Student: The target is a stress-response A/B barrel domain-containing protein: MSAPIVHIVSFKYKDPAVAPEAARKFAALKDECKLDNGKGAPYIASFAGGSNISPEGMTKGLHQTFVMTFPDIPTRDYYLDHDPAHQAFKDYIFPLVEDAFVFDFKDGSYALAS

The starting nanobody, numbered sequentially along its chain, is: QVQLQESGGGLVQPGGSLRLSCAASGFTFSSKDMRWYRQAPGEEREFVAFINSDGSRTNYADSVKGRFTISRDNGKNTLYLQMNSLKPEDTAVYFCVAEEEFFLASWGQGTQVTVSS

In silico complex, binder last:
């Protein structure tokens, strides 16, 4: 059984006042993203997100972080490239984001490419 | 050096049509998803239409479905928006937008569309 794929997204908003609504829309993807162009099953295994509460001053200016998991690489690729709910979220978010960080990893895989 | 230049805006009566164009340069146009947004004075930018890199998939805001058609010509590096049955509420500056990596986008300078009698 494959290790889950972790997908991390952090945003810096042009206007921080949008952050609560943006977070609600992002979090809704856990229920709205479904296989088979919306007619199949939900496939995002877990979702967590929040505004920064670290006191360390190391956020790189990013405001909120979201962490989600997918069961495998093909499902993560479907989310990125084909899922209509995800695409609608991108349509909404693009004018609002000043900067972003995205990081994907397979849980338990630590080797770096040489 | 992404460059996006919109054209084709203007004044039109209600019920009329316009075709917007966006000439793209400075990047591989055929590899990028493209969008139109619009912004009326005092309003936030609003999603209008989406087309993926090869043109096989499109999507529209509810307010324009059935009236607007997004298309692209990857041989000419040009994005289009055909706007039919125009209404006064379609009055806005229309922006051509290229999807970049990591939830970032490059924006054109916009073209004004005014729908009034």
């Amino acid at each position: 059984m494959s290790a889950p794929i972790v997908h991390i997204v952090s945003f810096k908003y042009k206007d921080p006042a949008v952050a609560p609504e943006a977070a609600r829309k992002f979090a809704a993807l856990k229920d709205e993203c479904k296989l088979d162009n919306g007619k199949g099953a939900p496939y995002i295994a877990s979702f967590a997100g929040g505004s920064n509460i670290s006191p360390e001053g190391m956020t790189k200016g990013l405001h909120q972080t979201f962490v989600m998991t997918f069961p495998d690489i093909p499902t993560r690729d479907y989310y990125l490239d084909h899922d209509p709910a995800h695409q609608a979220f991108k349509d909404y978010i693009f004018p609002l984001v000043e900067d972003a960080f995205v990081f994907d990893f397979k849980d338990g895989s630590y080797a770096l490419a040489s | 050096q992404v460059q996006l230049q919109e054209s084709g805006g203007g004044l039109v009566q209600p019920g009329g049509s316009l075709r917007l164009s966006c000439a793209a340069s400075g990047f591989t146009f055929s590899s990028k998803d493209m969008r139109w947004y619009r912004q009326a004075p005092g309003e936030e930018r609003e999603f209008v239409a989406f087309i993926n890199s090869d043109g096989s998939r499109t999507n529209y805001a509810d307010s324009v479905k059935g009236r607007f058609t997004i298309s692209r010509d990857n041989g000419k590096n040009t994005l289009y928006l055909q706007m039919n049955s125009l209404k006064p509420e379609d009055t806005a500056v229309y922006f051509c937008v290229a999807e970049e990596e990591f939830f970032l986008a490059s924006w054109g300078q916009g073209t004004q569309v005014t729908v009034s009698s």

All structures and binding effects here are computed predictions, not measurements.

The first trial makes F50Y, R57K, F102W and A105S in the binder. The original residues touch target Q87, the D81 backbone, V102 and F94, respectively. Does predicted binding get worse or better?

Tutor: Much worse, most likely. The variant has no reliable bound pose, so contacts cannot explain why. The starting design remains our reference, the best so far.

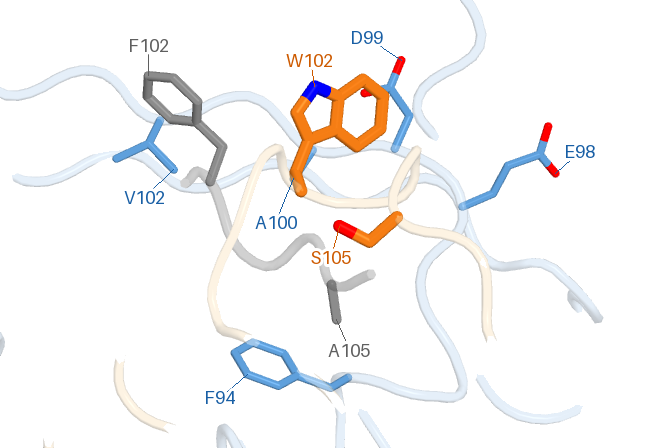
F102W and A105S overlaid on the reference pose near target F94 and V102, with old side chains gray, new ones orange and target residues blue. Only one of the repeated predictions is pictured each time, with dashes for its possible hydrogen bonds; the text goes by what most predictions agree on, which may be fewer bonds.

Student: Say we engineer F50Y, R57F and L104I into the binder, where it meets target Q87, D81 and D99. Gain, loss, or no real change?

Tutor: A large predicted loss. Again the binder cannot be placed with confidence. Both trials share F50Y, but neither isolates it.

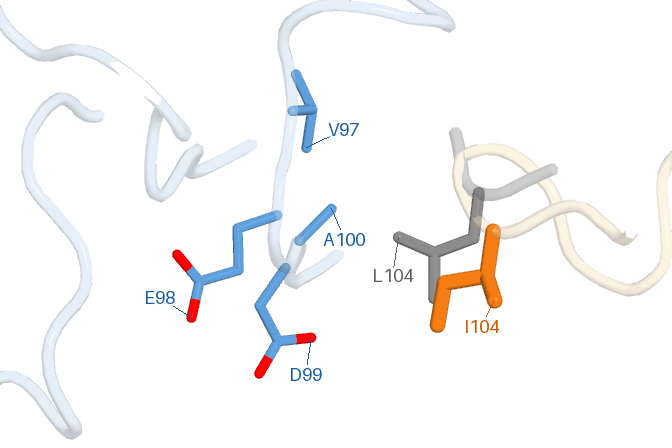
L104I beside target E98, D99 and A100.

Student: Quick sanity check on F50A and L104N, replacing residues that rest against target Q87 and D99: gain, loss, or wash?

Tutor: Loss, and a large one, in the prediction. No dependable pose emerges. Removing the binder's F50 ring may cost packing, though L104N could also be responsible.

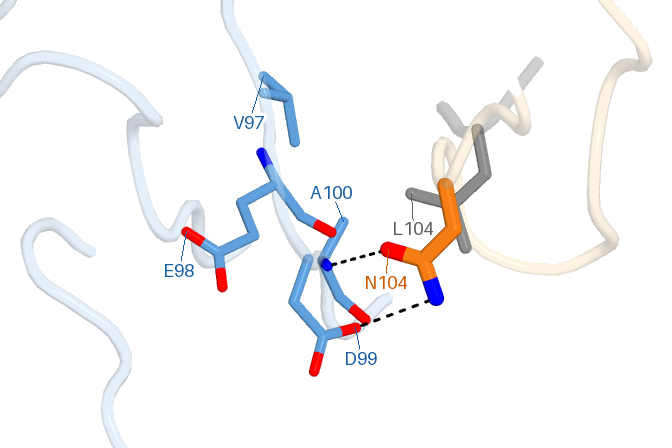
L104N near target V97 through A100.

Student: In the binder's CDR3 loop, E99 forms a salt bridge with target K90 and touches F94, F102 meets V102, and F103 sits among V9, F11, K90, I93, A100 and V102. Is binding worse or better with E99Q, F102E and F103Y?

Tutor: Far better, by prediction, and this becomes the reference. Q99 gives up the salt bridge but still touches target F94. E102 lies against target H86 and hydrogen-bonds to it. Y103 contacts target V9, F11, F89, K90 and V102, adding hydrogen bonds to Y79 and H86. This largely hydrophobic patch seems to reward partners for its polar groups, though no single edit can take the credit.

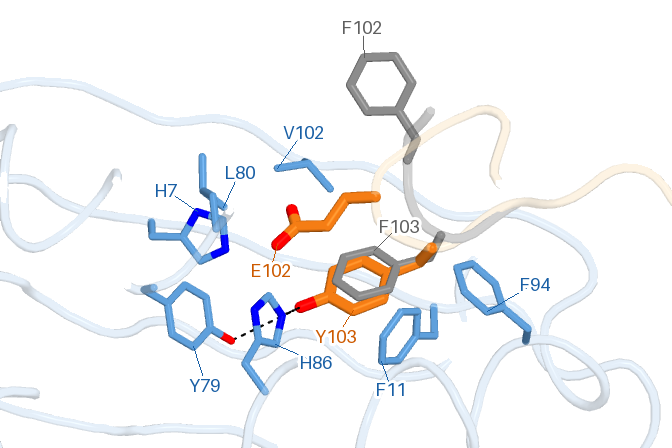
F103Y and F102E among target F11, Y79, H86 and V102.

Student: Suppose we make F50V, E101Q, Y103F and L104G. Binder F50 touches target Q87, E101 grazes F94, Y103 bonds to Y79 and H86, and L104 meets D99 and A100. Gain, loss, or no real change?

Tutor: A large computed loss. The pose is uncertain, leaving the cause open. Losing the tyrosine hydroxyl is one candidate, and shrinking F50 is another.

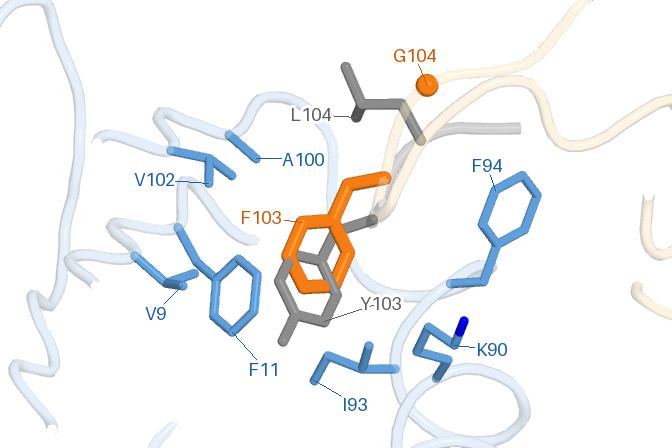
Y103F and L104G near target V9, F11 and A100.

Student: Quick check on F50S, E102T and A105L, at positions contacting target Q87, H86 and F94: gain, loss, or wash?

Tutor: Loss, predicted to be large, with no trustworthy pose. Threonine may be too short to reach target H86, but the other edits cloud that reading.

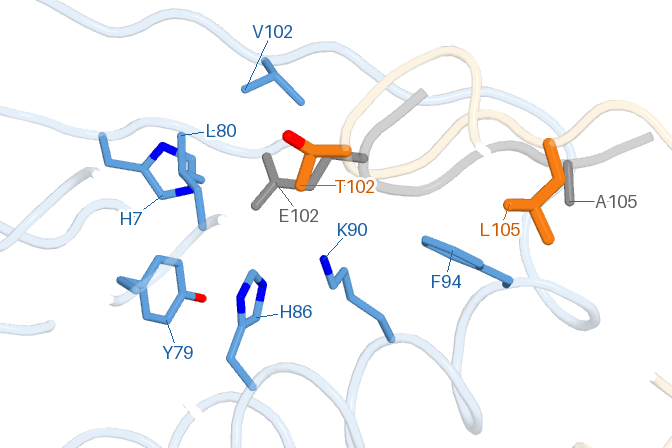
E102T and A105L near target H86 and F94.

Student: Binder R57 hydrogen-bonds to the backbone of target D81 and H82, while A105 leans on F94. Does binding get worse or better with R57T and A105P?

Tutor: Most likely neither, the prediction says, so the reference stays. T57 makes no lasting contact, and P105 still meets target F94. Binder Q99 picks up target K90, while Y103 gains I93 and loses its bond to Y79. That bond and the arginine's both look dispensable, unless the new packing compensates.

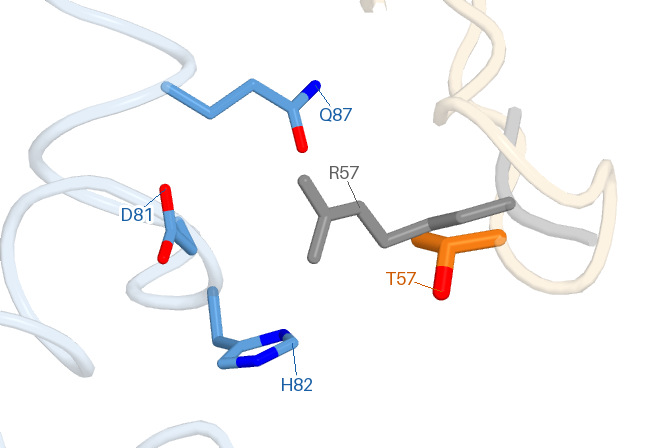
R57T beside target D81, H82 and Q87.

Student: Say we introduce R57H and Y103F, replacing that same arginine and the tyrosine bonded to target Y79 and H86. Gain, loss, or no real change?

Tutor: A large modelled loss. H57 has no stable partner. F103 still fills the hydrophobic patch but makes neither hydrogen bond, and binder E102 stops packing against target H86. Since the previous trial tolerates losing the arginine's contacts, the missing hydroxyl is the likelier cause, although H57 could contribute.

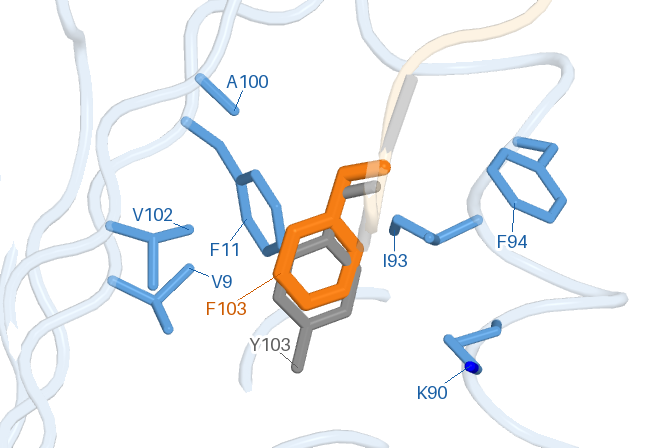
Y103F among target V9, F11, I93 and V102.

Student: Binder R35 forms a salt bridge with target D91 and touches F94, and E102 bonds to H86. Sanity check on R35N with E102D: gain, loss, or wash?

Tutor: Loss, expected to be large. There is no credible pose to inspect. Both side chains get shorter and position 35 loses its charge, so either interaction might break.

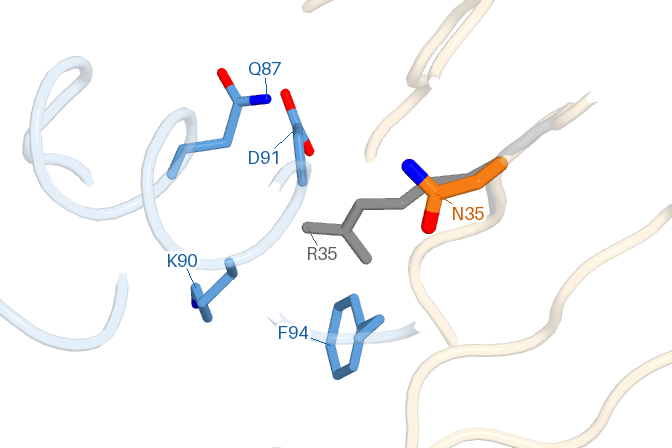
R35N overlaid on the reference pose near target K90, D91 and F94.

Student: Is binding worse or better with S31K, R57T, L104S and A105P? Binder S31 has no regular partner, R57 bonds to target D81 and H82, L104 touches D99 and A100, and A105 meets F94.

Tutor: Better, as predicted by the structures, and all four edits enter the reference. K31, T57 and S104 make no persistent contact, while P105 stays against target F94. Binder E102 gains a hydrogen bond to target H7, and Y103 gains I93 but loses V102 and its Y79 bond. Because R57T with A105P is neutral, S31K, L104S or both probably matter, perhaps by letting CDR3 settle differently.

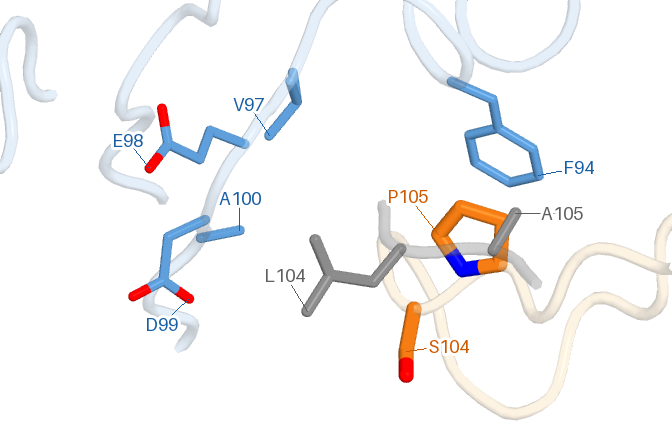
L104S and A105P beside target F94, D99 and A100.

Student: Suppose we build in R35H, F50K, N59Y and E102L. Binder R35 pairs with target D91, F50 touches Q87, N59 brushes D91, and E102 bonds to H7 and H86 beside L80. Gain, loss, or no real change?

Tutor: A large predicted loss, without a reliable pose to explain it. Leucine's side chain cannot hydrogen-bond, and histidine is a poor substitute for arginine's charge, so several edits may hurt.

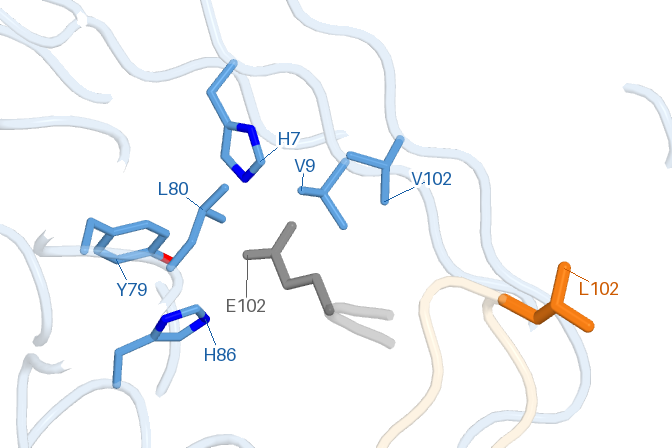
E102L overlaid on the reference pose near target H7, L80 and H86.

Student: Quick check on F50W and Y103N, changing the ring on target Q87 and the ring among V9, F11 and F89: gain, loss, or wash?

Tutor: Loss, computed to be large. The binder's placement is unresolved. Asparagine probably cannot fill the tyrosine's space, and tryptophan may be too bulky at position 50.

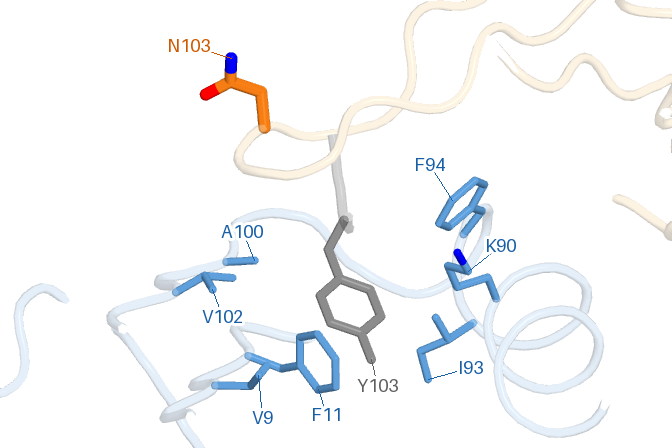
Y103N overlaid on the reference pose among target V9, F11 and I93.

Student: Binder E102 and Y103 both bond to target H86, and P105 rests on F94. Does binding get worse or better with E102Y, Y103N and P105S?

Tutor: Far worse is the prediction, again with no convincing pose. Binder F50 is intact this time, which adds to the suspicion of Y103N without proving it responsible.

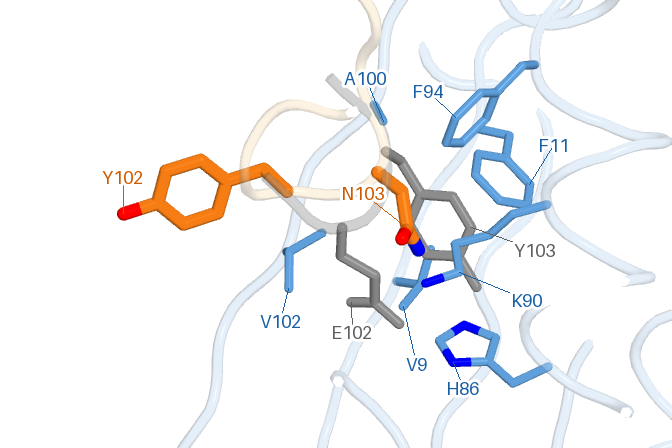
Y103N and E102Y overlaid on the reference pose near target F11, H86 and V102.

Student: Say we engineer E100L and E101G into the binder, where neither glutamate steadily touches the target. Gain, loss, or no real change?

Tutor: A predicted gain, giving a new reference. Neither new residue holds a contact either, so the contacts do not explain it. Less negative charge or a more accommodating loop backbone might help.

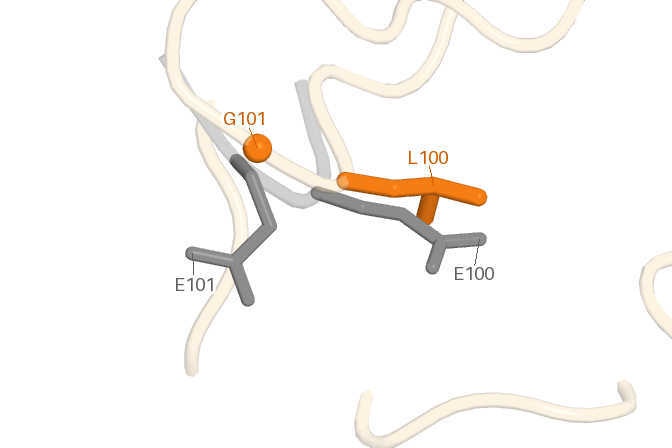
E100L and E101G, with no target residue close enough to be drawn.

Student: Binder F50 lies against target Q87, N59 just reaches it, and P105 touches F94. Sanity check on F50H, N59L and P105N: gain, loss, or wash?

Tutor: Loss, modelled as large. H50 and N105 keep the same partners, L59 skims target D91, and binder W107 loses its contact with F94. More polar residues at 50 and 105 may pack less well, though such modest contact changes hardly explain so large a drop.

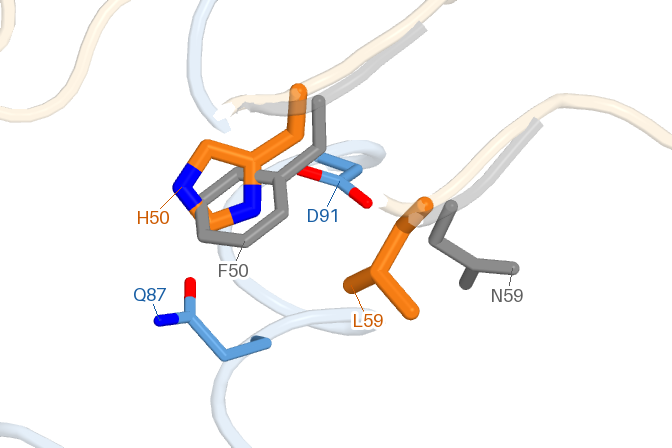
F50H and N59L beside target Q87 and D91.

Student: Is binding worse or better with T57R, Q99E, L100Q and E102P? Binder T57 grazes target Q87, Q99 touches F94, L100 has no steady partner, and E102 bonds to H7 and H86.

Tutor: Much worse, according to the prediction. R57 hydrogen-bonds to target Q87 and E99 restores the K90 salt bridge, but P102 only touches target V102. Losing the bonds to both histidines plausibly outweighs those additions, though the edits cannot be separated.

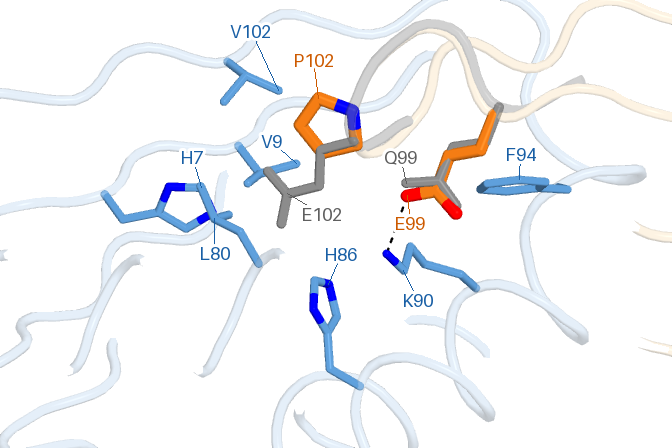
E102P and Q99E near target H7, H86, K90 and V102.

Student: Which design is best overall?

Tutor: The one carrying S31K, R57T, E99Q, E100L, E101G, F102E, F103Y, L104S and A105P. Its interface is confidently modelled, and it is predicted to bind far better than the start: QVQLQESGGGLVQPGGSLRLSCAASGFTFSKKDMRWYRQAPGEEREFVAFINSDGSTTNYADSVKGRFTISRDNGKNTLYLQMNSLKPEDTAVYFCVAQLGEYSPSWGQGTQVTVSS

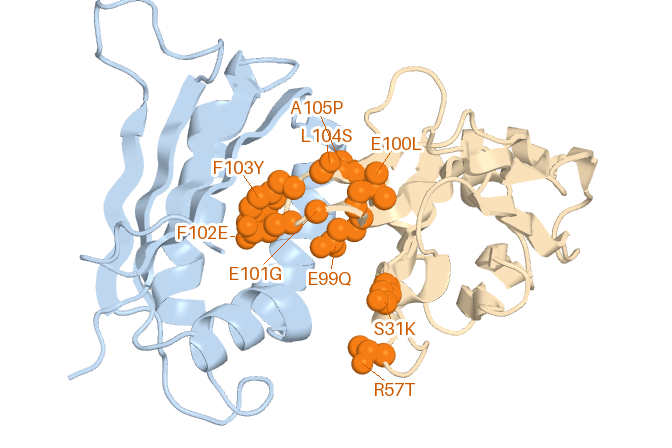
The final complex, with the target pale blue, the binder pale orange and side chains that differ from the start as orange spheres.

Student: What does this target want from a binder?

Tutor: The predictions favor tyrosine at binder position 103, with its ring against target V9, F11, F89, K90 and I93 and a hydrogen bond to H86. Beside it, they favor glutamate at 102, reaching target H7 and H86.

Binder Q99, P105 and W107 cover target F94, R35 pairs with D91, and F50 rests on Q87. Framework residues Y37, R45 and F47 add contacts around target D91 and P95, though no trial varies them. Positions 57 and 104 can be small and polar, and replacing the glutamates at 100 and 101 with leucine and glycine is favored as a pair.

The predictions argue against removing the ring or hydroxyl of Y103, or replacing E102, F50 or R35. Every variant that does so fares far worse, although each also carries other edits.